The target is corrinoid adenosyltransferase.

Target sequence: MNIYTKTGDKGTTSLVGGARVSKDDPKVNAYGNVDELISHIALLRADAFGAPLHENLRRIQANLMLVAAHLAADDHGAKKLKPFDQAETEFLEKQIDLMVSELPEQTAFILPERPRVAAECHIARTICRRAERSCIALMTEPRIDISVKYLNRLSDYLFVYARYLAMINGVADDFWQQ

Starting minibinder sequence: NNAQEAYQYLQENYLEEAEEIIDAYEEYKAAVKAGDTEKAEEIKQYLYDKYFSGIEGVSKDAAIRALSMFKIANR

Predicted complex (target, then binder):
Amino acid sequence: MNIYTKTGDKGTTSLVGGARVSKDDPKVNAYGNVDELISHIALLRADAFGAPLHENLRRIQANLMLVAAHLAADDHGAKKLKPFDQAETEFLEKQIDLMVSELPEQTAFILPERPRVAAECHIARTICRRAERSCIALMTEPRIDISVKYLNRLSDYLFVYARYLAMINGVADDFWQQ
Amino acid sequence: NNAQEAYQYLQENYLEEAEEIIDAYEEYKAAVKAGDTEKAEEIKQYLYDKYFSGIEGVSKDAAIRALSMFKIANR
């Protein structure tokens, strides 16, 4: 199979399910933002090797692949996708609570700086928040609502994980003073 | 990073004792939260002596961070 097919050269692309749309379609935009997030999670996963909970990042990537598919699906394609499991959002919540139990109380905004892997985690967090915002136009269907809830919780997870990565490297939080 | 090395040491040598270690670590955290600095230091020293005597170059503070990592990895 050729890496390039030229069918997208005219500014159109295929949804999951086969319908052709403009590349600026809201579904395509939401998919693209989640695809970017998956890539930043891959970078984080590579650089967080050896840290506790590293294996969660692979699970998150797999979940984001399914989220991306749901965001980019037409009606035909959506019927063929397995539903996103709300238990995956509950898993993130449990992991957040576990990490929070090991973190000092946060009393101000944090200026992210060190270590580098914590900064990468914050980059992923902000991209996750953009991906969630791009889903607003799509929130007319229950399968999208559950996916957006996952993205919302994932941004919380990445915030807490960045704090945890800094803490285990002996780096105190750098609080912003207004 | 001494804390990450100490954490790996716990994973390699004390995984079967994880419940016992985590319970003692939780007692340490409870003493810290209660402001009982004497009890907190006593438990920290006990954990340090018992579980980190086989590794060099780990401070007590790094050992506490390693115990946090160990709890997170085994819960």
């Amino acid at each position: 199979m050729n890496i390039y097919t030229k069918t997208g050269d005219k500014g159109t692309t295929s949804l999951v399910g086969g319908a052709r749309v403009s590349k600026d379609d809201p579904k395509v935009n939401a998919y693209g933002n989640v695809d970017e997030l998956i890539s930043h999670i891959a970078l984080l996963r590579a650089d967080a090797f050896g840290a506790p909970l590293h294996e969660n990042l692979r699970r998150i990537q797999a979940n984001l692949m399914l989220v991306a598919a749901h965001l980019a699906a037409d009606d035909h394609g959506a019927k063929k996708l397995k539903p996103f499991d709300q238990a995956e959002t509950e898993f993130l919540e449990k992991q957040i609570d576990l990490m929070v139990s090991e973190l000092p109380e946060q009393t101000a905004f944090i200026l992210p700086e060190r270590p580098r892997v914590a900064a990468e985690c914050h980059i992923a967090r902000t991209i996750c928040r953009r991906a969630e915002r791009s889903c607003i136009a799509l929130m007319t269907e229950p399968r999208i609502d559950i996916s957006v809830k996952y993205l919302n919780r994932l941004s919380d997870y990445l915030f807490v994980y960045a704090r945890y990565l800094a803490m285990i490297n002996g780096v105190a939080d750098d609080f912003w003073q207004q | 990073n001494n804390a990450q090395e100490a954490y790996q040491y716990l994973q390699e040598n004390y995984l079967e004792e994880a419940e016992e270690i985590i319970d003692a670590y939780e007692e340490y955290k409870a003493a810290v939260k209660a402001g009982d600095t004497e009890k907190a230091e006593e438990i920290k020293q006990y954990l340090y002596d018992k579980y980190f005597s086989g590794i060099e170059g780990v401070s007590k503070d790094a050992a506490i961070r390693a115990l946090s990592m160990f709890k997170i990895a085994n819960r």

All structures and binding outcomes here are computed predictions, not measurements.

## Trial 1

Compared with the starting design, does N1E+K29R+S68Y improve binding? No, predicted binding declines sharply.

In the starting binder, Asn1 hydrogen-bonds to target Asn169. Binder Lys29, on helix 2, forms a salt bridge with target Glu102, and binder Ser68, on helix 4, hydrogen-bonds to the same glutamate. The variant cannot be placed reliably, so its contacts are unknown, but the larger side chains may crowd this polar cluster.

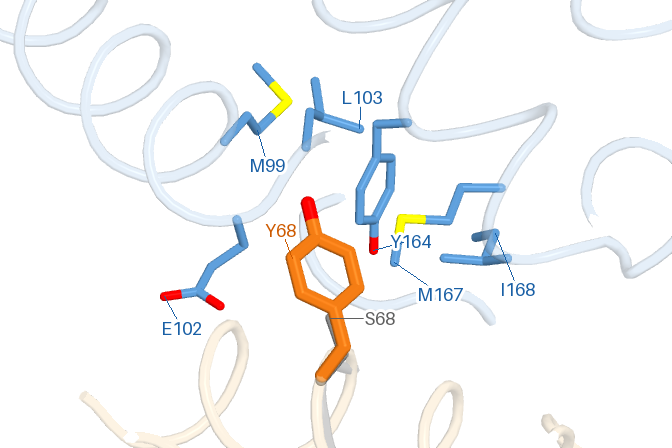
Binder replacement S68Y, with the old side chain gray, the new one orange, and target residues including Glu102, Tyr164 and Met167 blue. Throughout, dashed lines are the polar contacts of just the one model drawn; the text follows the consensus of the predictions, so the two can differ.

## Trial 2

What happens to binding with N1S+E26R+K71H? It is predicted to weaken.

Replacing binder Glu26 removes a negative charge near target Glu102, which could help. However, binder Lys71 makes a salt bridge to that glutamate and a hydrogen bond to target Ser101, and a shorter, mostly neutral histidine may sustain neither. No dependable pose emerges to confirm this.

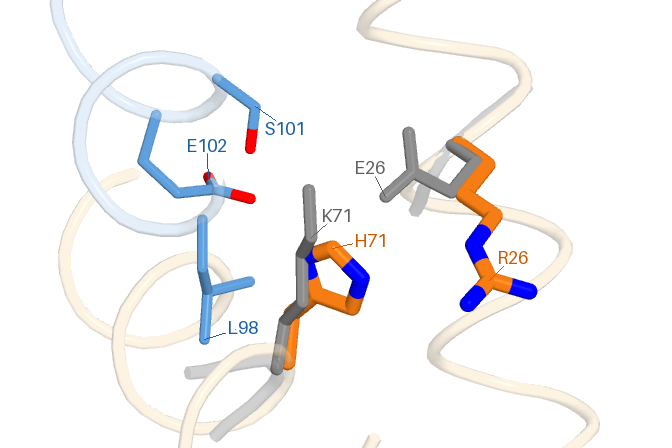
Binder replacements K71H and E26R, with target Leu98, Ser101 and Glu102.

## Trial 3

What is the call on A3V+K29I: keep, cut or indifferent? Cut; modelled binding is much worse.

Binder Ala3 only grazes target Ile168, whereas binder Lys29 bonds to both Glu102 and the Ser101 backbone on the target. The new arrangement is uncertain, but an isoleucine side chain can make neither bond, so K29I is the likelier cause.

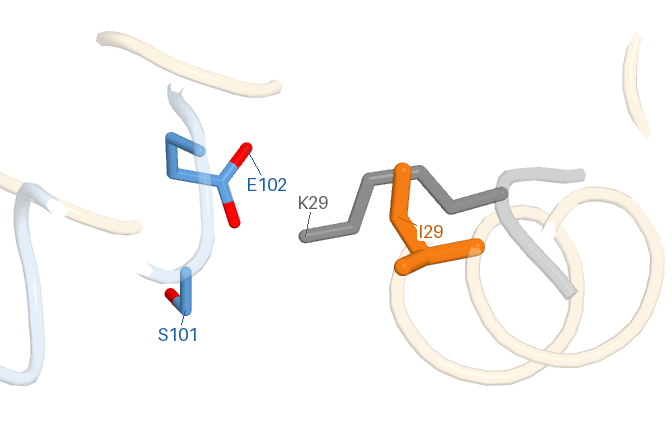
Binder replacement K29I, with target Ser101 and Glu102.

## Trial 4

Does K29R+I72Y bind better than the running best? No, it is predicted to bind far less well.

Binder Ile72, on helix 4, rests against target Pro52, Leu53, Leu98, Glu102 and Tyr164, a largely hydrophobic patch. Tyrosine may be too large there, and arginine may alter the salt bridge made by binder Lys29. Neither effect is isolated, and the variant has no reliable pose.

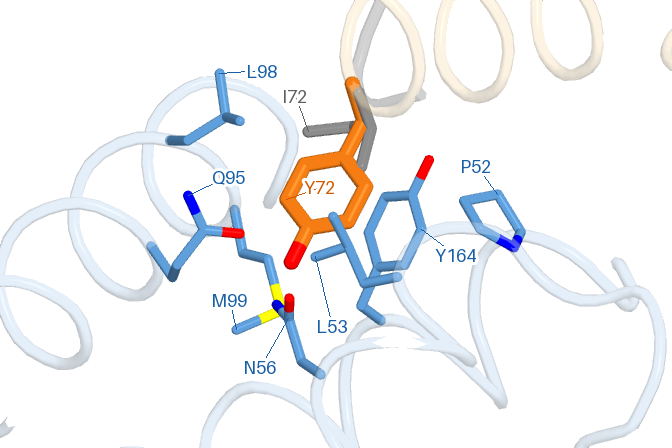
Binder replacement I72Y laid onto the earlier design's pose, with target residues including Pro52, Leu53, Leu98 and Tyr164.

## Trial 5

How does binding respond to A3N+M69F? It gets weaker in the prediction.

Binder Met69, on helix 4, lies against target Pro52 and Ile168. Phenylalanine is also hydrophobic, but its rigid ring may fit less well than flexible methionine. A3N meanwhile adds a polar group near the same isoleucine. The resulting contacts remain unresolved.

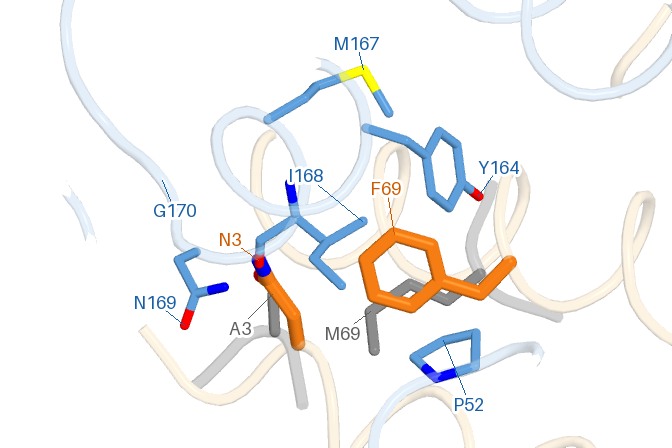
Binder replacements M69F and A3N, with target residues including Pro52, Tyr164 and Ile168.

## Trial 6

Keep, cut or indifferent for Y7W+Y25F+E26A? Cut; expected binding falls steeply.

Binder Tyr7, on helix 1, leans on target Pro52, while binder Tyr25, on helix 2, hydrogen-bonds to target Glu102. Phenylalanine lacks the hydroxyl for that bond, and tryptophan needs more room. Either could outweigh any relief from removing the charge of binder Glu26, though the variant gives no trustworthy structure to check.

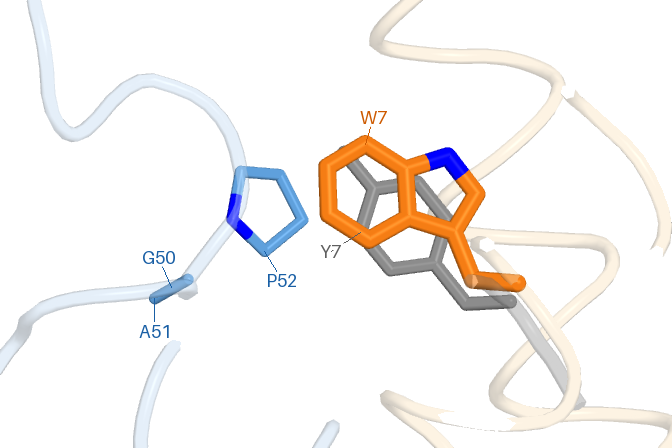
Binder replacement Y7W, with target Gly50, Ala51 and Pro52.

## Trial 7

Against the running best, still the starting design, does I43L+I72V improve binding? Yes, predicted binding improves, and both replacements carry forward.

Binder position 43, on helix 3, has no lasting target contact before or after. Binder Val72 still touches target Leu53, Leu98 and Tyr164 but gives up Pro52 and Glu102. Binder Arg65 also loses contact with target Ile168, and binder Met69 loses its backbone hydrogen bond to target Tyr164. These losses do not explain the gain, which cannot be assigned to either replacement alone.

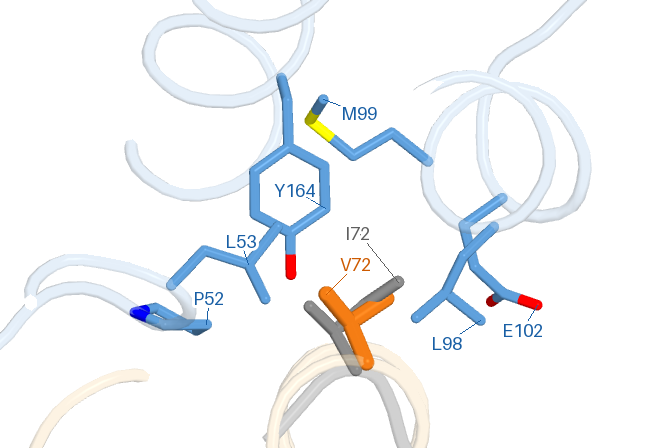
Binder replacement I72V, with target residues including Leu53, Leu98 and Tyr164.

## Trial 8

What happens if we go with Y25L+A73G? Computed binding gets much weaker.

Leucine cannot supply the hydrogen bond from binder Tyr25 to target Glu102. Binder Ala73 only brushes target Pro52, though glycine could loosen helix 4. With no clear pose for the variant, the missing hydrogen bond is a plausible but unproven cause.

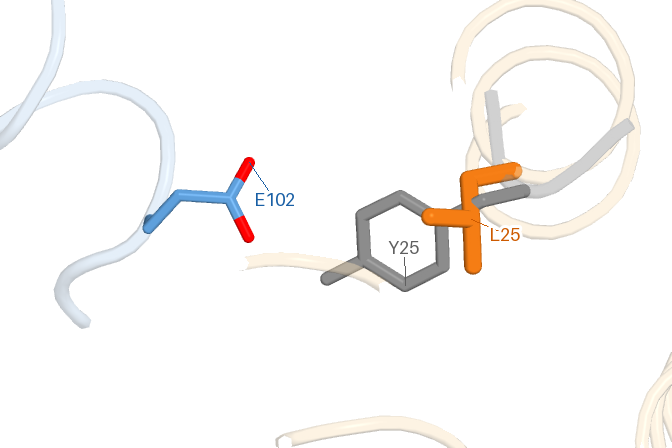
Binder replacement Y25L laid onto the earlier design's pose, with target Glu102.

## Trial 9

Is K29E+S68T one to keep, one to cut, or neither? Cut; predicted binding worsens greatly.

K29E turns the binder's positive partner for target Glu102 into a like charge, probably exchanging attraction for repulsion. Threonine retains the hydroxyl of binder Ser68 but adds a methyl group that could turn it away from that glutamate. Where the new side chains settle is uncertain.

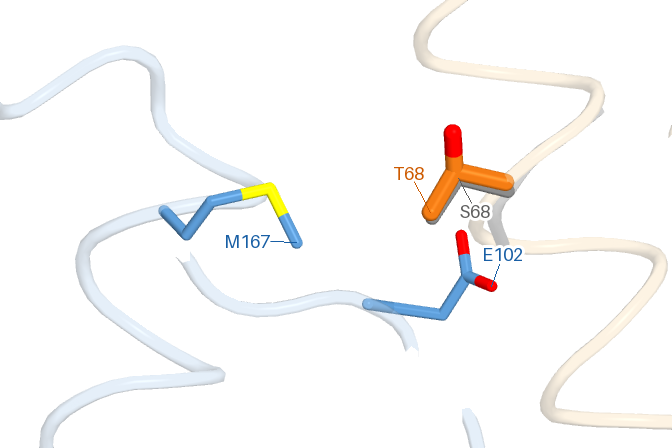
Binder replacement S68T laid onto the earlier design's pose, with target Glu102 and Met167.

## Trial 10

Does Y25K+K29Y+M69W improve on the running best? No, modelled binding declines by a wide margin.

Binder Tyr25 and Lys29 both engage target Glu102. Swapping them preserves the chemical groups but probably misplaces them, while tryptophan may overfill the space binder Met69 occupies beside target Pro52 and Ile168. No convincing bound arrangement is found.

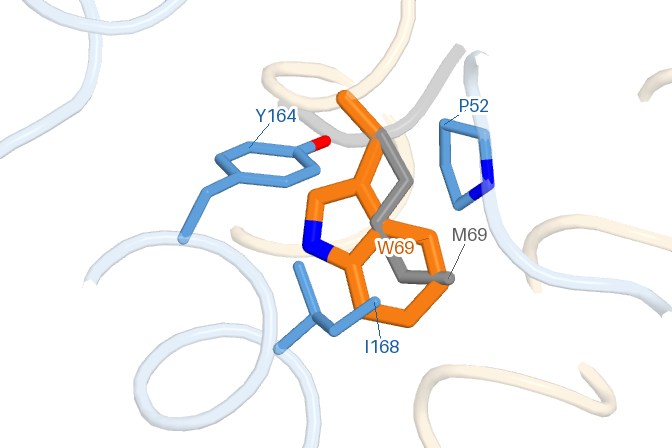
Binder replacement M69W laid onto the earlier design's pose, with target Pro52, Tyr164 and Ile168.

## Trial 11

What does S68K+K71H do to binding? It is predicted to weaken it severely.

Binder Ser68 hydrogen-bonds to target Glu102, and binder Lys71 pairs with its charge. The replacements effectively move the lysine about one helical turn, into a place that may suit only a short side chain. The new contacts cannot be established, but nearby positive charge alone appears insufficient.

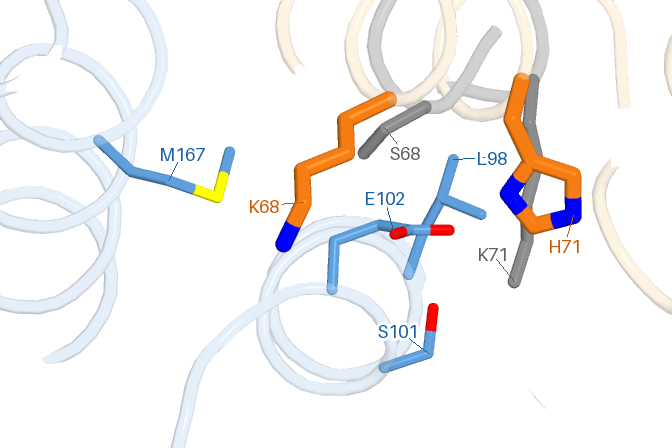
Binder replacements S68K and K71H, with target Leu98, Ser101, Glu102 and Met167.

## Trial 12

What is the verdict on A66G+A73G: keep, cut or indifferent? Keep; predicted binding improves, and both replacements join the running best.

Both lie on binder helix 4. Position 66 makes no persistent target contact in either form, and position 73 still just brushes target Pro52. Binder Val72, however, now packs against that proline. Removing the methyl groups may let the helix settle differently, although glycine usually costs helix stability. Since A73G is tolerated here, Y25L becomes the stronger suspect in trial 8.

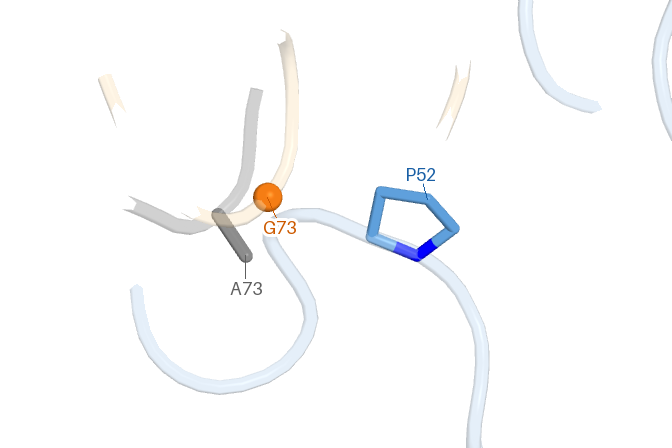
Binder replacement A73G, with target Pro52.

## Trial 13

Is binding better with Y25E+R65E+K71E than with the running best? No, it is expected to be far worse.

Binder Arg65 has no stable target contact at this stage, but binder Tyr25 and Lys71 both hold target Glu102, and the lysine also contacts target Leu98 and Ser101. The variant cannot be positioned with confidence, plausibly because the new glutamates at 25 and 71 repel their former partner.

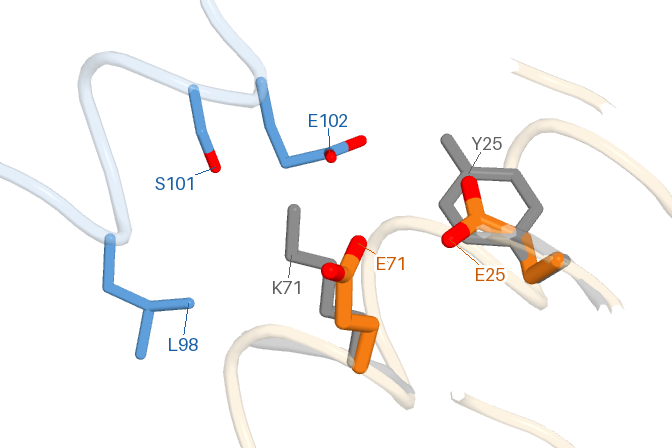
Binder replacements K71E and Y25E laid onto the earlier design's pose, with target Leu98, Ser101 and Glu102.

## Trial 14

Where does S68D+K71N leave binding? Much weaker, according to the prediction.

Aspartate puts a negative charge where binder Ser68 hydrogen-bonds to target Glu102, and asparagine removes the charge behind the salt bridge from binder Lys71. Added repulsion and lost attraction probably combine, though the variant's pose is too uncertain to show it.

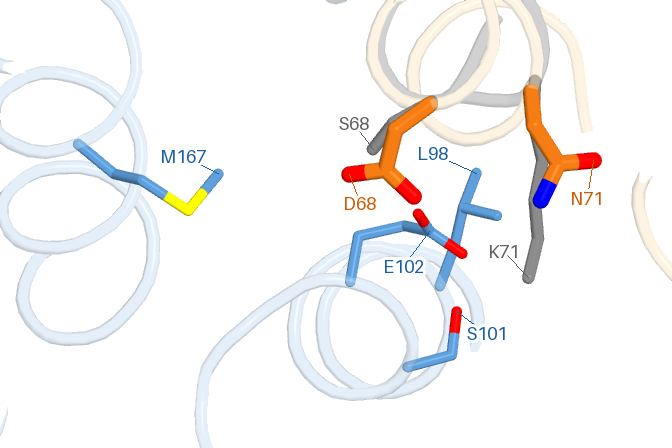
Binder replacements K71N and S68D laid onto the earlier design's pose, with target Leu98, Ser101, Glu102 and Met167.

## Trial 15

Keep, cut or indifferent for Q4M? Keep; computed binding improves, and the replacement carries forward.

Binder Gln4, on helix 1, hydrogen-bonds to the backbone of target Gly50 in the starting design but has no consistent contact in the running best. Methionine touches that glycine lightly. As the only replacement, it earns the credit. A nonpolar side chain may suit this edge of the interface, but so slight a contact does not fully explain the gain.

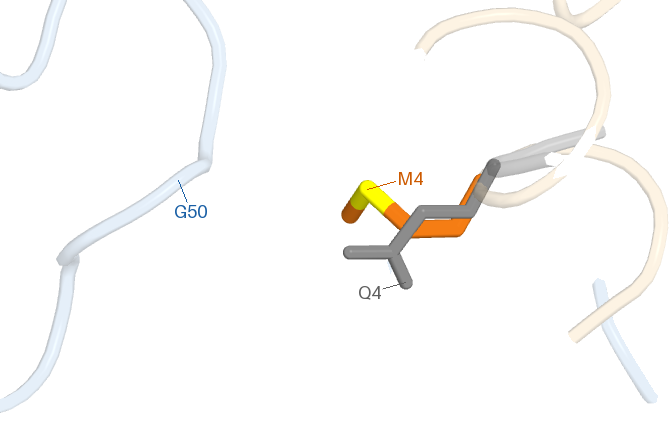
Binder replacement Q4M, with target Gly50.

## Trial 16

Compared with the running best, does A24K+I55L+G73A improve binding? Yes, predicted binding improves, and all three are kept.

Binder positions 24, on helix 2, and 55, in a loop, have no sustained target contact before or after. Restored binder Ala73 now packs against target Pro52, which glycine only grazes. That contact and alanine's preference for helices may help, but the other replacements could contribute. Both directions of the change at position 73 accompany gains, so neither residue is shown to be better by itself.

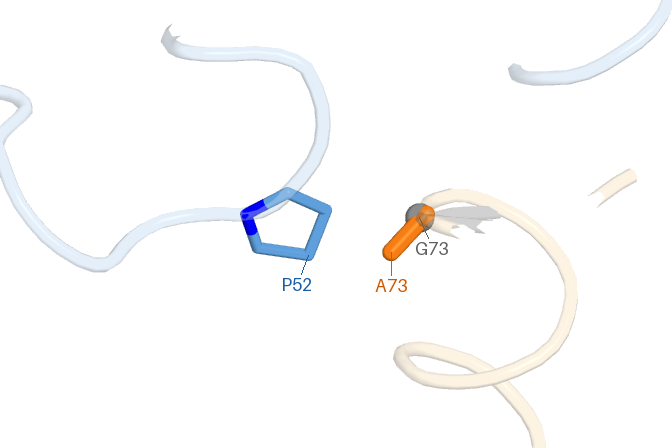
Binder replacement G73A, with target Pro52.

## The best design

The design from trial 16 is the best overall, with far better predicted binding than the start and a confidently modelled interface. Its net replacements are Q4M+A24K+I43L+I55L+A66G+I72V.

Final sequence: NNAMEAYQYLQENYLEEAEEIIDKYEEYKAAVKAGDTEKAEELKQYLYDKYFSGLEGVSKDAAIRGLSMFKVANR

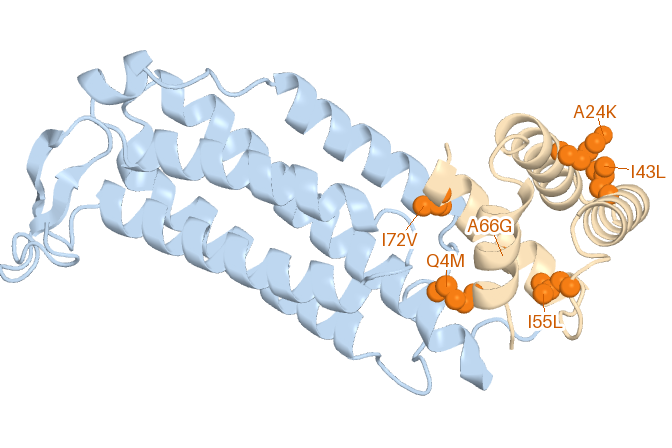
The whole final complex, with the target pale blue, the binder pale orange, and side chains that differ from the start as orange spheres.

## What this target wants

The predictions favor a precise polar cluster around target Glu102: hydroxyl groups from binder Tyr25 and Ser68, and positive charges from binder Lys29 and Lys71, which also hydrogen-bond to target Ser101. Every trial that alters this cluster fares worse, although each changes more than one residue.

Beside it, they favor modestly sized hydrophobic side chains on helix 4. Binder Met69 meets target Pro52 and Ile168, and binder Val72 meets target Pro52, Leu53, Glu102 and Tyr164. Binder Tyr7 and Ala73 cover the proline further. At the edges, binder Asn1 and Arg65 contact target Val171, binder Arg75 contacts target Leu98, and methionine is preferred to glutamine at binder position 4.

The predictions argue against adding acidic residues around target Glu102, relocating the lysines that reach it, or putting aromatic rings at binder positions 68, 69 and 72. The predicted gains come with small packing adjustments and peripheral replacements that leave the polar cluster intact.